User: The target is a bacterial Activator of Hsp90 ATPase homologue 1/2-like C-terminal domain-containing protein: MMQADQNFTTTFSVDRTPQEAFQAITDVRGWWSQEVEGVTDQVGGEFDYHYKDVHRCRVRVTELVPGRKVAWRVLENYFDFIDDQAEWKDTEVVFEISEKEGGAEIHFTHVGLVPQYECYDVCTNAWGGYIGGSLRNLINTGTGQPNPKENGNAPEHQHAATVQRAKRSPQATDLAATGSTGV
The starting antibody Fv is: VH: QVQLQESGPGLVKPSETLSVTCTVSGGSVGRKRIAWGWIRQPPGKGLEWIGSILGSGSTYYNPSLKSRVTISVDTSKNQFSLKLSSVTAADTAVYYCARLHGPYDLRDGTSKYSYVRHWGQGTLVTVSS VL: DIQMTQSPSTLSASVGDSVTITCRASQSISNLLAWYQQKPGKAPKLLIYKANILQSGVPSRFSGSGSGTEFTLTISSLQPDDFATYYCQQYLSLPLTFGQGTKLEIK

Computed backbone of the complex, before any changes:
């Protein structure tokens, strides 16, 4: 019971259906980074993420259950601020979606991201911003706060946790601050 | 695993400059966001943080020593160094180099708020006429 | 500057005892506290960071607790290897500051 409780997890509710949440989660460019390269929405698909010279990773989509689950495996990772580059490698990122009255609940878990890791504080703060802020806004309003595109060939761009007021429908929520560090 | 080894003269005359160099293996001093530091311990006494340097070259010094301290990085030799000017007998201590770790904060771009993850073995520097 | 005060300065105990060392900060440091062990003639060694997270390779008989201004290091079932000097250190703000140390001696 106790061992799995060390993995980083966060949970939030949205005013949209489980299928709408599922579609937004698989639209990784909509909430994590506009420069994600590769396939984010098919089992076996692989994509690359980067943020400036701080963070880069390659990820495989391992499970998609429409309206219920998205899972990834981290294949490669580099953090410029730690010594142990094996911390994220072979970890799993899991989104679980459940139906709730009036919408859906998303339970995010990074299996293998534990407090003993050098990267933990940085990574959990960043996930809080991306998952609890950007992704939640993407689901509820259709607009997230992914890292913006950089000029052309620049490797890892500024990790901007940006509070933005996106174009809104009458029901749009305020943007959450995503000024956390890189993931 | 990162390993740290101090070297330098063990004896320094009063009013002169104390110099200690740390050679790093198992890691690179040129990584911009990695912090390295100097801590000293007078014989029989406690620990004092002298200062820190990032691989980027950014430095942070203890205000009590700030006017006398220079910390620098030599990436070609994978070393970082301490110079402490105008020394007195009060500067006699074991000098430790250190690999520092702490939360990286994107807003200020540093890991300067840190604890010591790895210590060198230390080198005694005696200030004596 | 944030002053760190340890108590007691010296502590005598026997193998098999449990002991507690206290560290107080002059202002809140949240959980940004580390503990070190130092044996005579040796460099300090990291035991605990973030007040209660054991560094890899540190035996589970070591534990830390506290937040804000009051922190403790507890060593249960003392072993001969545990007789050393212990230091706390805050890393909320610069300058980084250490406690004055607690010497744990064999009774």
């Amino acid at each position: 019971m106790m061992q799995a409780d060390q993995n980083f997890t966060t949970t939030f509710s949205v005013d949209r259906t489980p299928q709408e949440a599922f579609q937004a989660i698989t639209d990784v460019r909509g909430w994590w980074s506009q420069e994600v390269e590769g396939v984010t929405d098919q089992v076996g698909g692989e994509f690359d993420y980067h943020y400036k010279d701080v963070h880069r990773c390659r990820v495989r989509v391992t499970e998609l259950v429409p309206g219920r689950k998205v899972a990834w495996r981290v294949l490669e990772n580099y953090f410029d601020f730690i010594d142990d580059q094996a911390e994220w490698k072979d970890t799993e990122v899991v989104f679980e979606i459940s139906e709730k009255e009036g919408g859906a609940e998303i339970h995010f878990t990074h299996v293998g991201l534990v407090p003993q890791y050098e990267c933990y504080d940085v990574c959990t703060n960043a996930w809080g911003g991306y998952i609890g802020g950007s992704l939640r806004n993407l689901i509820n309003t259709g607009t997230g706060q992914p890292n913006p595109k950089e000029n052309g060939n620049a490797p890892e761009h500024q990790h901007a946790a940006t509070v933005q007021r996106a174009k809104r429908s009458p029901q749009a929520t305020d943007l959450a601050a995503t000024g956390s560090t890189g993931v | 695993q990162v390993q740290l080894q101090e070297s330098g003269p063990g004896l320094v005359k009063p009013s002169e400059t104390l110099s200690v160099t740390c050679t790093v293996s198992g890691g690179s001093v040129g990584r911009k966001r990695i912090a390295w530091g100097w801590i000293r311990q007078p014989p029989g006494k406690g620990l004092e943080w002298i200062g820190s340097i990032l691989g980027s070259g950014s430095t942070y010094y203890n205000p009590s020593l700030k006017s006398r301290v220079t910390i620098s990085v030599d990436t070609s030799k994978n070393q970082f160094s301490l110079k402490l000017s105008s020394v007195t007998a009060a500067d006699t201590a074991v000098y430790y180099c250190a690999r520092l770790h702490g939360p990286y904060d994107l807003r200020d771009g540093t890991s300067k708020y840190s604890y010591v993850r790895h210590w060198g073995q230390g080198t005694l520097v005696t200030v004596s006429s | 500057d944030i002053q760190m005060t340890q108590s007691p300065s010296t502590l005598s105990a026997s193998v098999g005892d449990s002991v507690t060392i206290t560290c107080r900060a002059s202002q809140s440091i949240s959980n940004l506290l580390a503990w070190y062990q130092q044996k005579p003639g040796k460099a300090p060694k990291l035991l605990i960071y973030k007040a209660n997270i054991l560094q890899s390779g540190v035996p589970s008989r070591f534990s830390g607790s506290g937040s804000g201004t009051e922190f403790t290091l507890t060593i249960s079932s003392l072993q001969p290897d545990d007789f050393a000097t212990y230091y706390c250190q805050q890393y909320l703000s610069l300058p980084l500051t250490f406690g004055q140390g607690t010497k744990l001696e064999i009774k």
What is the site like?

Reply: Target strands supply Tyr51, Val54, His55, Tyr78 and Phe79. Loops add Phe81, Ile82 and the acidic Asp53, Asp80, Asp83 and Glu118, while helical residues include Asp121, Val122, Asn125, Ala126 and Tyr130. All structures and outcomes here come from a prediction model, with no assay behind them. Antibody residues are marked VH or VL and numbered sequentially along each chain; unmarked ones are the target's. Each mutant is compared with the reference, the best design so far.

User: What does VH R31L/R33I/R117L do to the starting design?

Reply: It replaces arginines in CDR-H1 and CDR-H3 with aliphatic residues. The starting design cannot be placed reliably on the target, so their contacts are unknown. The mutant is less likely to bind, by the model. It has no reliable placement either, though shedding positive charge may be unhelpful against an acidic site.

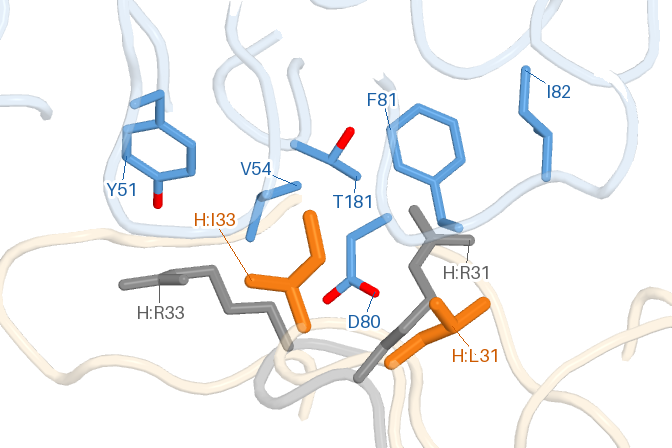
VH R31L/R33I near target Asp80, Phe81 and Ile82, the old binder overlaid on the new pose, with old side chains gray, new ones orange and target residues blue. Here and below, any dashes link polar atoms that lie close in one sampled model; the text counts only contacts that most of the models share.

User: And VH Y104F/L106K/R117K?

Reply: These CDR-H3 residues also have no known partners. The calculation disfavors the mutant. Its position stays uncertain, so contacts offer no explanation.

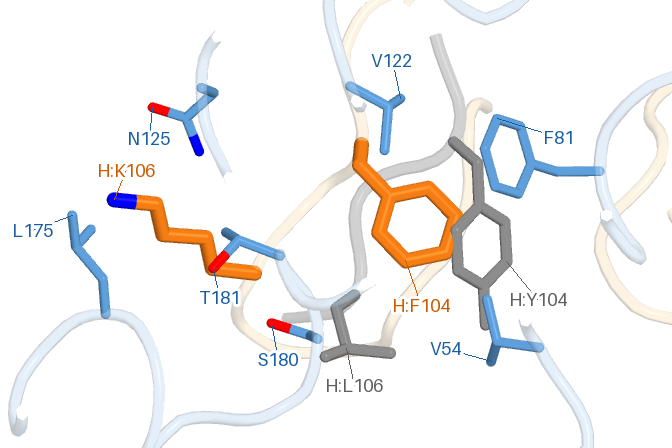
VH Y104F/L106K with target Val54, Phe81, Val122 and Asn125.

User: What about VH L54F/R107F/Y113P?

Reply: VH Leu54 is in CDR-H2 and the others are in CDR-H3, again with unknown contacts. This mutant is far more likely to bind, by the model, and becomes the reference. A defined pose emerges, with VH Phe107 against target Leu175, while VH Phe54 and Pro113 make no lasting contact. The ring may offer a hydrophobic foothold and the proline may stiffen the loop, but their contributions cannot be separated.

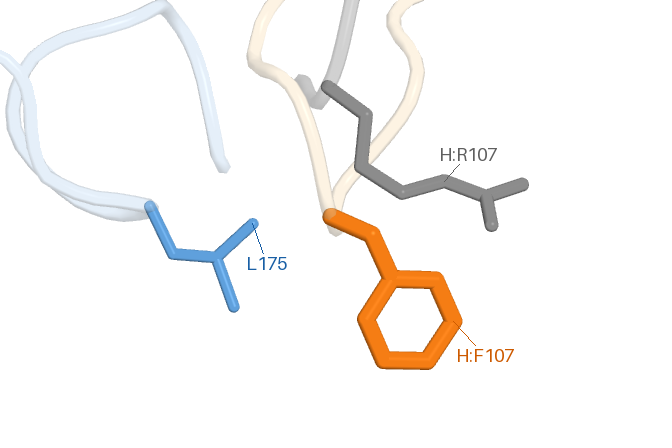
VH R107F beside target Leu175, the old binder overlaid on the new pose.

User: How does VH K32S/P103A/L106F fare?

Reply: In CDR-H1, VH Lys32 forms a salt bridge with Asp53. In CDR-H3, VH Pro103 has no regular partner and VH Leu106 rests against Asn125, Leu175 and Ser180. The combination is expected to enhance affinity and is carried forward. VH Ser32 hydrogen-bonds to Asp80, VH Ala103 stays free of the target, and VH Phe106 meets Asn125, Ala126 and Thr181, with a backbone hydrogen bond to the last. VH Arg31 also gains a salt bridge with Asp83. A broader hydrophobic surface and rearranged polar contacts could both help.

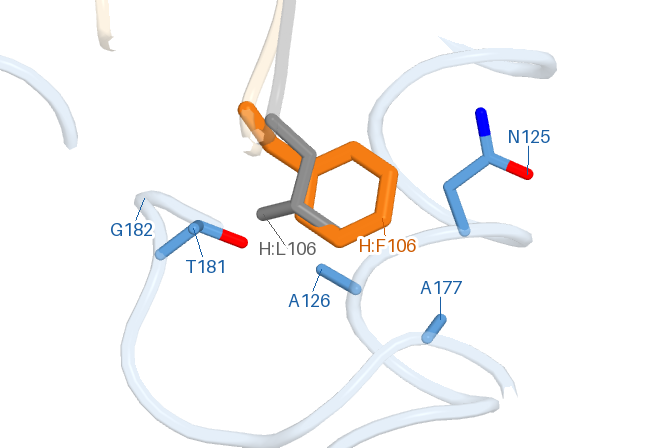
VH L106F with target Asn125, Ala126 and Thr181, the old binder overlaid on the new pose.

User: Suppose VH F106R follows.

Reply: That replaces the ring lying against Asn125, Ala126 and Thr181. Affinity is expected to fall. The arginine reaches the same residues and hydrogen-bonds to the Asn125 backbone, but the bond to Thr181 disappears, as does the VH Arg31 bridge to Asp83. This uncharged patch probably suits a ring better than a charge.

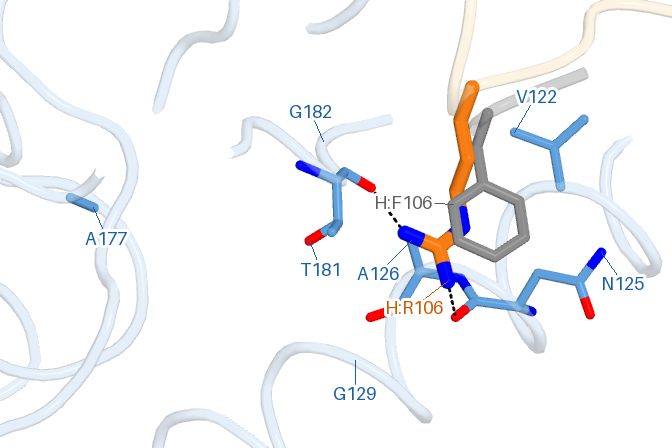
VH F106R with target Asn125, Ala126 and Thr181.

User: What does VL L92Y do?

Reply: VL Leu92, in CDR-L3, has no consistent contact with the target. The calculation is essentially indifferent, and the reference stays. The tyrosine finds no partner either, which probably explains why.

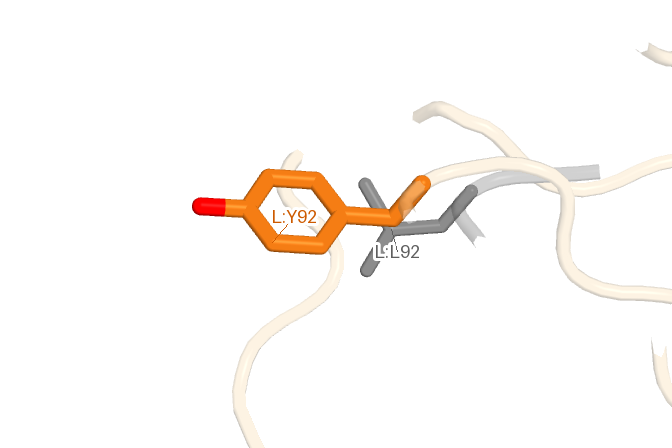
VL L92Y, with no target residue close enough to draw.

User: And VL I53R?

Reply: VL Ile53, in CDR-L2, leans on Pro115 and Gln116. The mutant is disfavored by the calculation. The arginine touches Pro115 and Tyr120 and forms a salt bridge with Asp121, but the antibody moves. VH Phe106 reaches Tyr51 and VH Phe107 reaches Gln164, while VL Tyr49 loses its hydrogen bond to the Gln116 backbone. The new charge pair apparently does not repay that rearrangement.

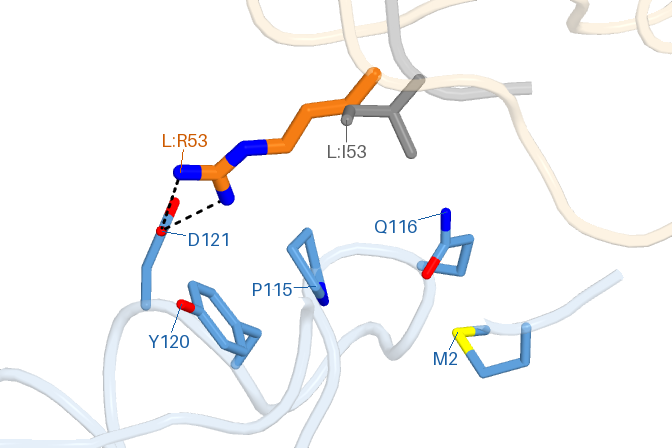
VL I53R with target Pro115, Gln116, Tyr120 and Asp121.

User: What happens with VH R31G/R33Y/F107R?

Reply: VH Arg31 hydrogen-bonds to Tyr78 and the backbone of Phe79, Asp80 and Ile82, and pairs with Asp80 and Asp83. VH Arg33 forms salt bridges with Asp53 and Asp80 and lies against Val54 and Phe81. VH Phe107 only grazes Val163, Lys167 and Thr181. A large drop in affinity is expected. The model can no longer place the antibody reliably. Losing the CDR-H1 polar network is a plausible cause, though no single mutation can be blamed.

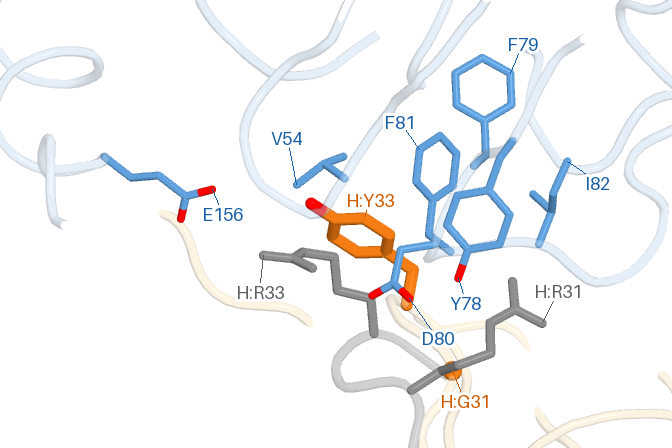
VH R31G/R33Y with target Val54, Tyr78, Asp80 and Phe81, the mutant overlaid on the earlier design's pose.

User: And VH R33Y alone?

Reply: It gives up the same salt bridges to Asp53 and Asp80, beside Val54 and Phe81. The calculation favors it, making it the new reference. The tyrosine hydrogen-bonds to Asp53, lies against Val54, Asp80 and Phe81, and bonds to Asp80 through its backbone. VH His101 gains a hydrogen bond to Asp121 and VH Phe106 a backbone bond to Tyr51. Lost are the VH Ser32 bond to Asp80, the VH Val2 contact with Asp83 and the VL Lys50 bridge to Asp121. A ring with a hydroxyl seems well matched to this partly greasy, partly acidic spot.

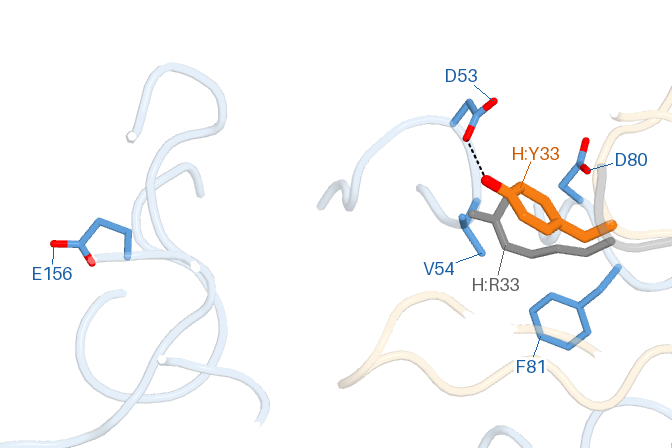
VH R33Y with target Asp53, Val54, Asp80 and Phe81.

User: What about its neighbor, with VH I34V?

Reply: VH Ile34 sits against Phe81 and Ile82. The mutant is about as likely to bind, by the model, and is not kept. Valine retains only Phe81. VH Arg99 gains a hydrogen bond to the Phe81 backbone, while VH Arg31 loses its Asp80 bridge and VH Tyr33 its Phe81 contact. These changes may roughly cancel.

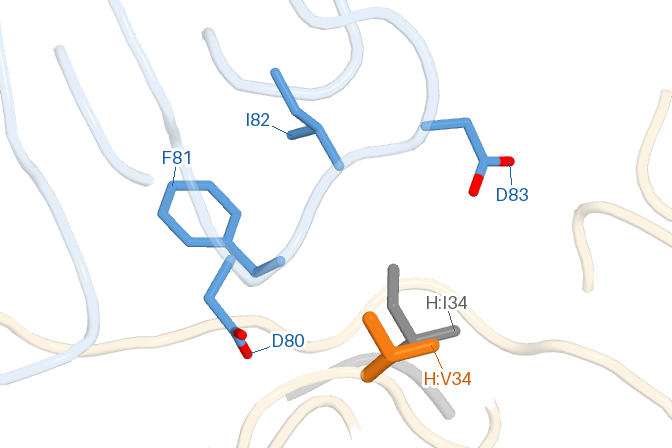
VH I34V with target Phe81 and Ile82.

User: How does VH K112Y do?

Reply: VH Lys112, in CDR-H3, has no stable partner on the target. The mutation is expected to reduce affinity. The tyrosine settles against Arg168 and the antibody repositions, but the contacts give no clear reason for the decline.

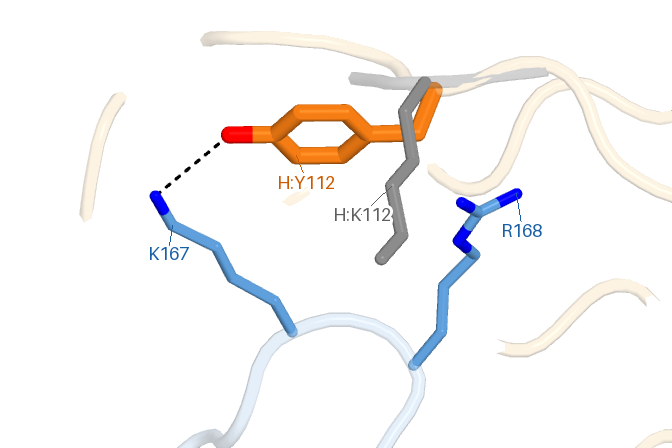
VH K112Y with target Lys167 and Arg168.

User: And VH R31N?

Reply: VH Arg31 engages Tyr78, the backbone of Phe79, Asp80 and Ile82, and the charges of Asp80 and Asp83. By the model, the mutant is much less likely to bind. No dependable pose remains. Asparagine is polar but short and neutral, so it probably cannot span that network. This also fits the earlier mutants with leucine or glycine here.

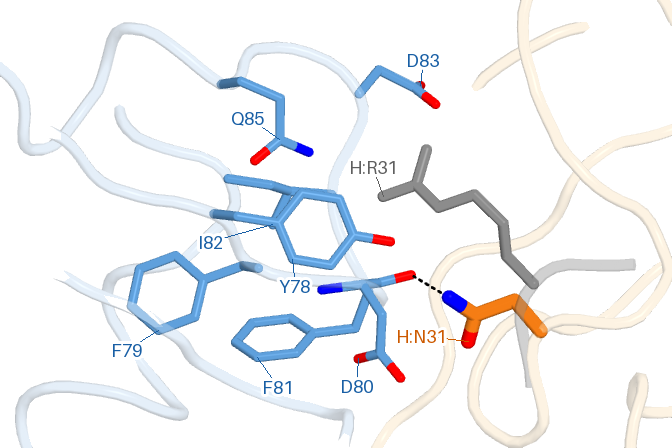
VH R31N with target Tyr78, Phe79, Asp80, Ile82 and Asp83.

User: What does VH Y104N do?

Reply: VH Tyr104, in CDR-H3, covers Tyr51 and Val54. The calculation disfavors the change. Asparagine merely brushes Phe81 and Val122, and the antibody slides. VH Arg117 gains a salt bridge with Asp83 and VL Lys50 with Asp121, but VH Tyr33 and His101 lose their hydrogen bonds to the target. The hydrophobic patch likely needs a larger, less polar side chain.

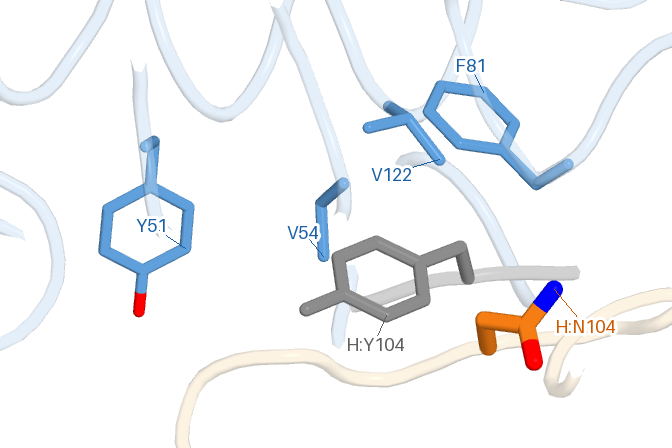
VH Y104N with target Tyr51, Val54, Phe81 and Val122.

User: What about VH L100P?

Reply: VH Leu100, near the start of CDR-H3, makes no persistent target contact. The mutant is more likely to bind, by the model, and becomes the reference. The proline only skims Glu118, but the pose adjusts. VH His101 hydrogen-bonds to the Glu118 backbone, VH Val2 touches Asp83, and VH Tyr33 trades contact with Phe81 for closer contact with Asp53. VH Arg31 loses its Phe79 bond and Asp80 bridge. Proline restricts the backbone, so the benefit may come from shaping the loop.

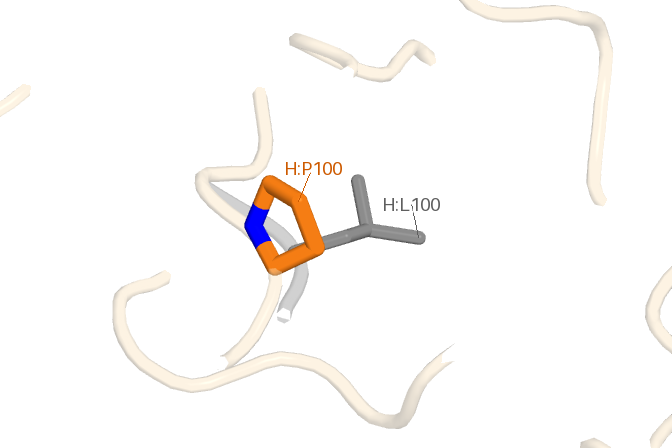
VH L100P, the old binder overlaid on the new pose, with no target residue close enough to draw.

User: How about VH Y104F/F106T/P113V?

Reply: VH Tyr104 now lies against Tyr51, Val54 and Phe81. VH Phe106 nestles among those residues plus His55, Phe79, Val122 and Ala126, while VH Pro113 has no regular partner. The calculation strongly disfavors this mutant. The antibody adopts another pose, where VH Phe104 keeps only Val54, VH Thr106 faintly contacts Tyr51 and target residues 178 to 181, and VH Val113 remains unengaged. Threonine is probably too small for the pocket, although the other mutations may contribute.

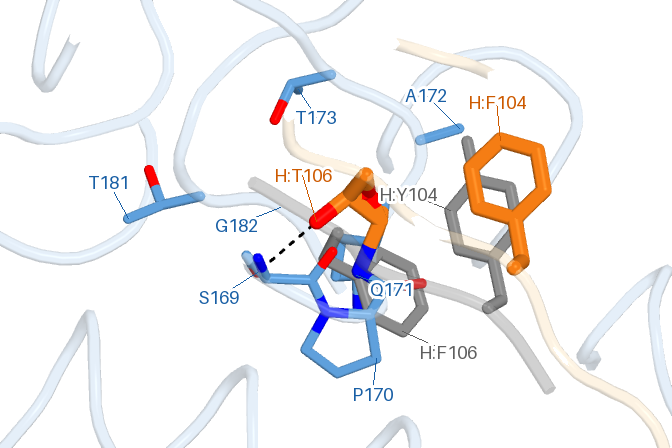
VH Y104F/F106T with target Ser169, Pro170 and Thr181, the old binder overlaid on the new pose.

User: And VH S32G?

Reply: VH Ser32 hydrogen-bonds to Asp80 through its backbone. Reduced affinity is expected, so the reference stands. Glycine keeps that bond and adds one to His157, and VL Tyr49 gains one to the Pro115 backbone. These contacts do not explain the result; glycine may make CDR-H1 too flexible.

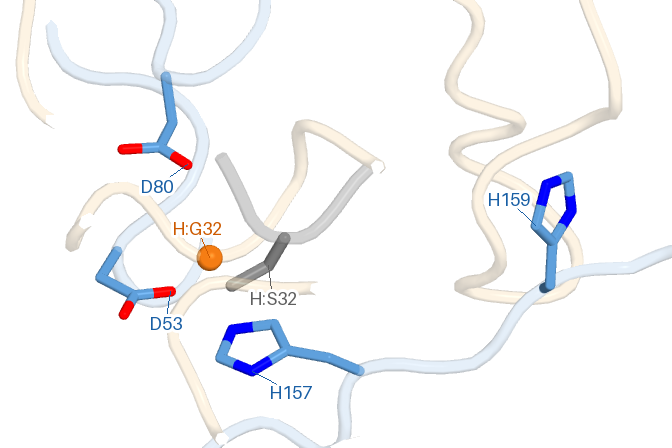
VH S32G with target Asp53, Asp80 and His157.

User: Which design is best overall?

Reply: The one carrying VH K32S/R33Y/L54F/L100P/P103A/L106F/R107F/Y113P, with VL unchanged. It is far more likely to bind than the start, by the model, and its interface is confidently predicted.
Its sequence is: VH: QVQLQESGPGLVKPSETLSVTCTVSGGSVGRSYIAWGWIRQPPGKGLEWIGSIFGSGSTYYNPSLKSRVTISVDTSKNQFSLKLSSVTAADTAVYYCARPHGAYDFFDGTSKPSYVRHWGQGTLVTVSS VL: DIQMTQSPSTLSASVGDSVTITCRASQSISNLLAWYQQKPGKAPKLLIYKANILQSGVPSRFSGSGSGTEFTLTISSLQPDDFATYYCQQYLSLPLTFGQGTKLEIK

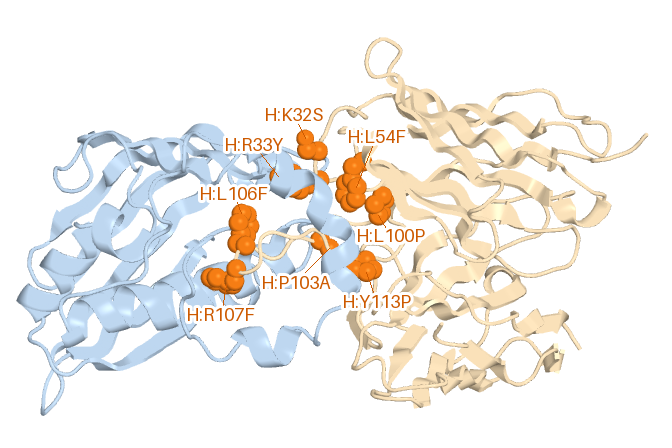
The whole final complex, with the target pale blue, the binder pale orange and side chains that differ from the start as orange spheres.

User: What does this target want from a binder?

Reply: The predictions favor aromatic side chains on its hydrophobic center and polar partners for the surrounding acids. In CDR-H3, VH Tyr104 and Phe106 cover Tyr51, Val54 and Phe81, while VH Phe107 lies on Ala126, Gly129 and Tyr130. Proline is favored at VH 100, probably for loop shape.

In CDR-H1, they favor arginine at VH 31 for hydrogen bonds to Tyr78 and the backbone of Asp80 and Ile82, tyrosine at VH 33 for Asp53 and Val54, and isoleucine or valine at VH 34 against Phe81. VH Arg99 and Arg117 pair with Asp83 and Glu118, and VL Lys50 with Asp121, though none is mutated alone.

The calculations disfavor shortening VH Arg31, putting small polar or charged residues in place of the central rings, and glycine at VH 32. An added contact, as with arginine at VL 53 or tyrosine at VH 112, can still leave predicted affinity lower.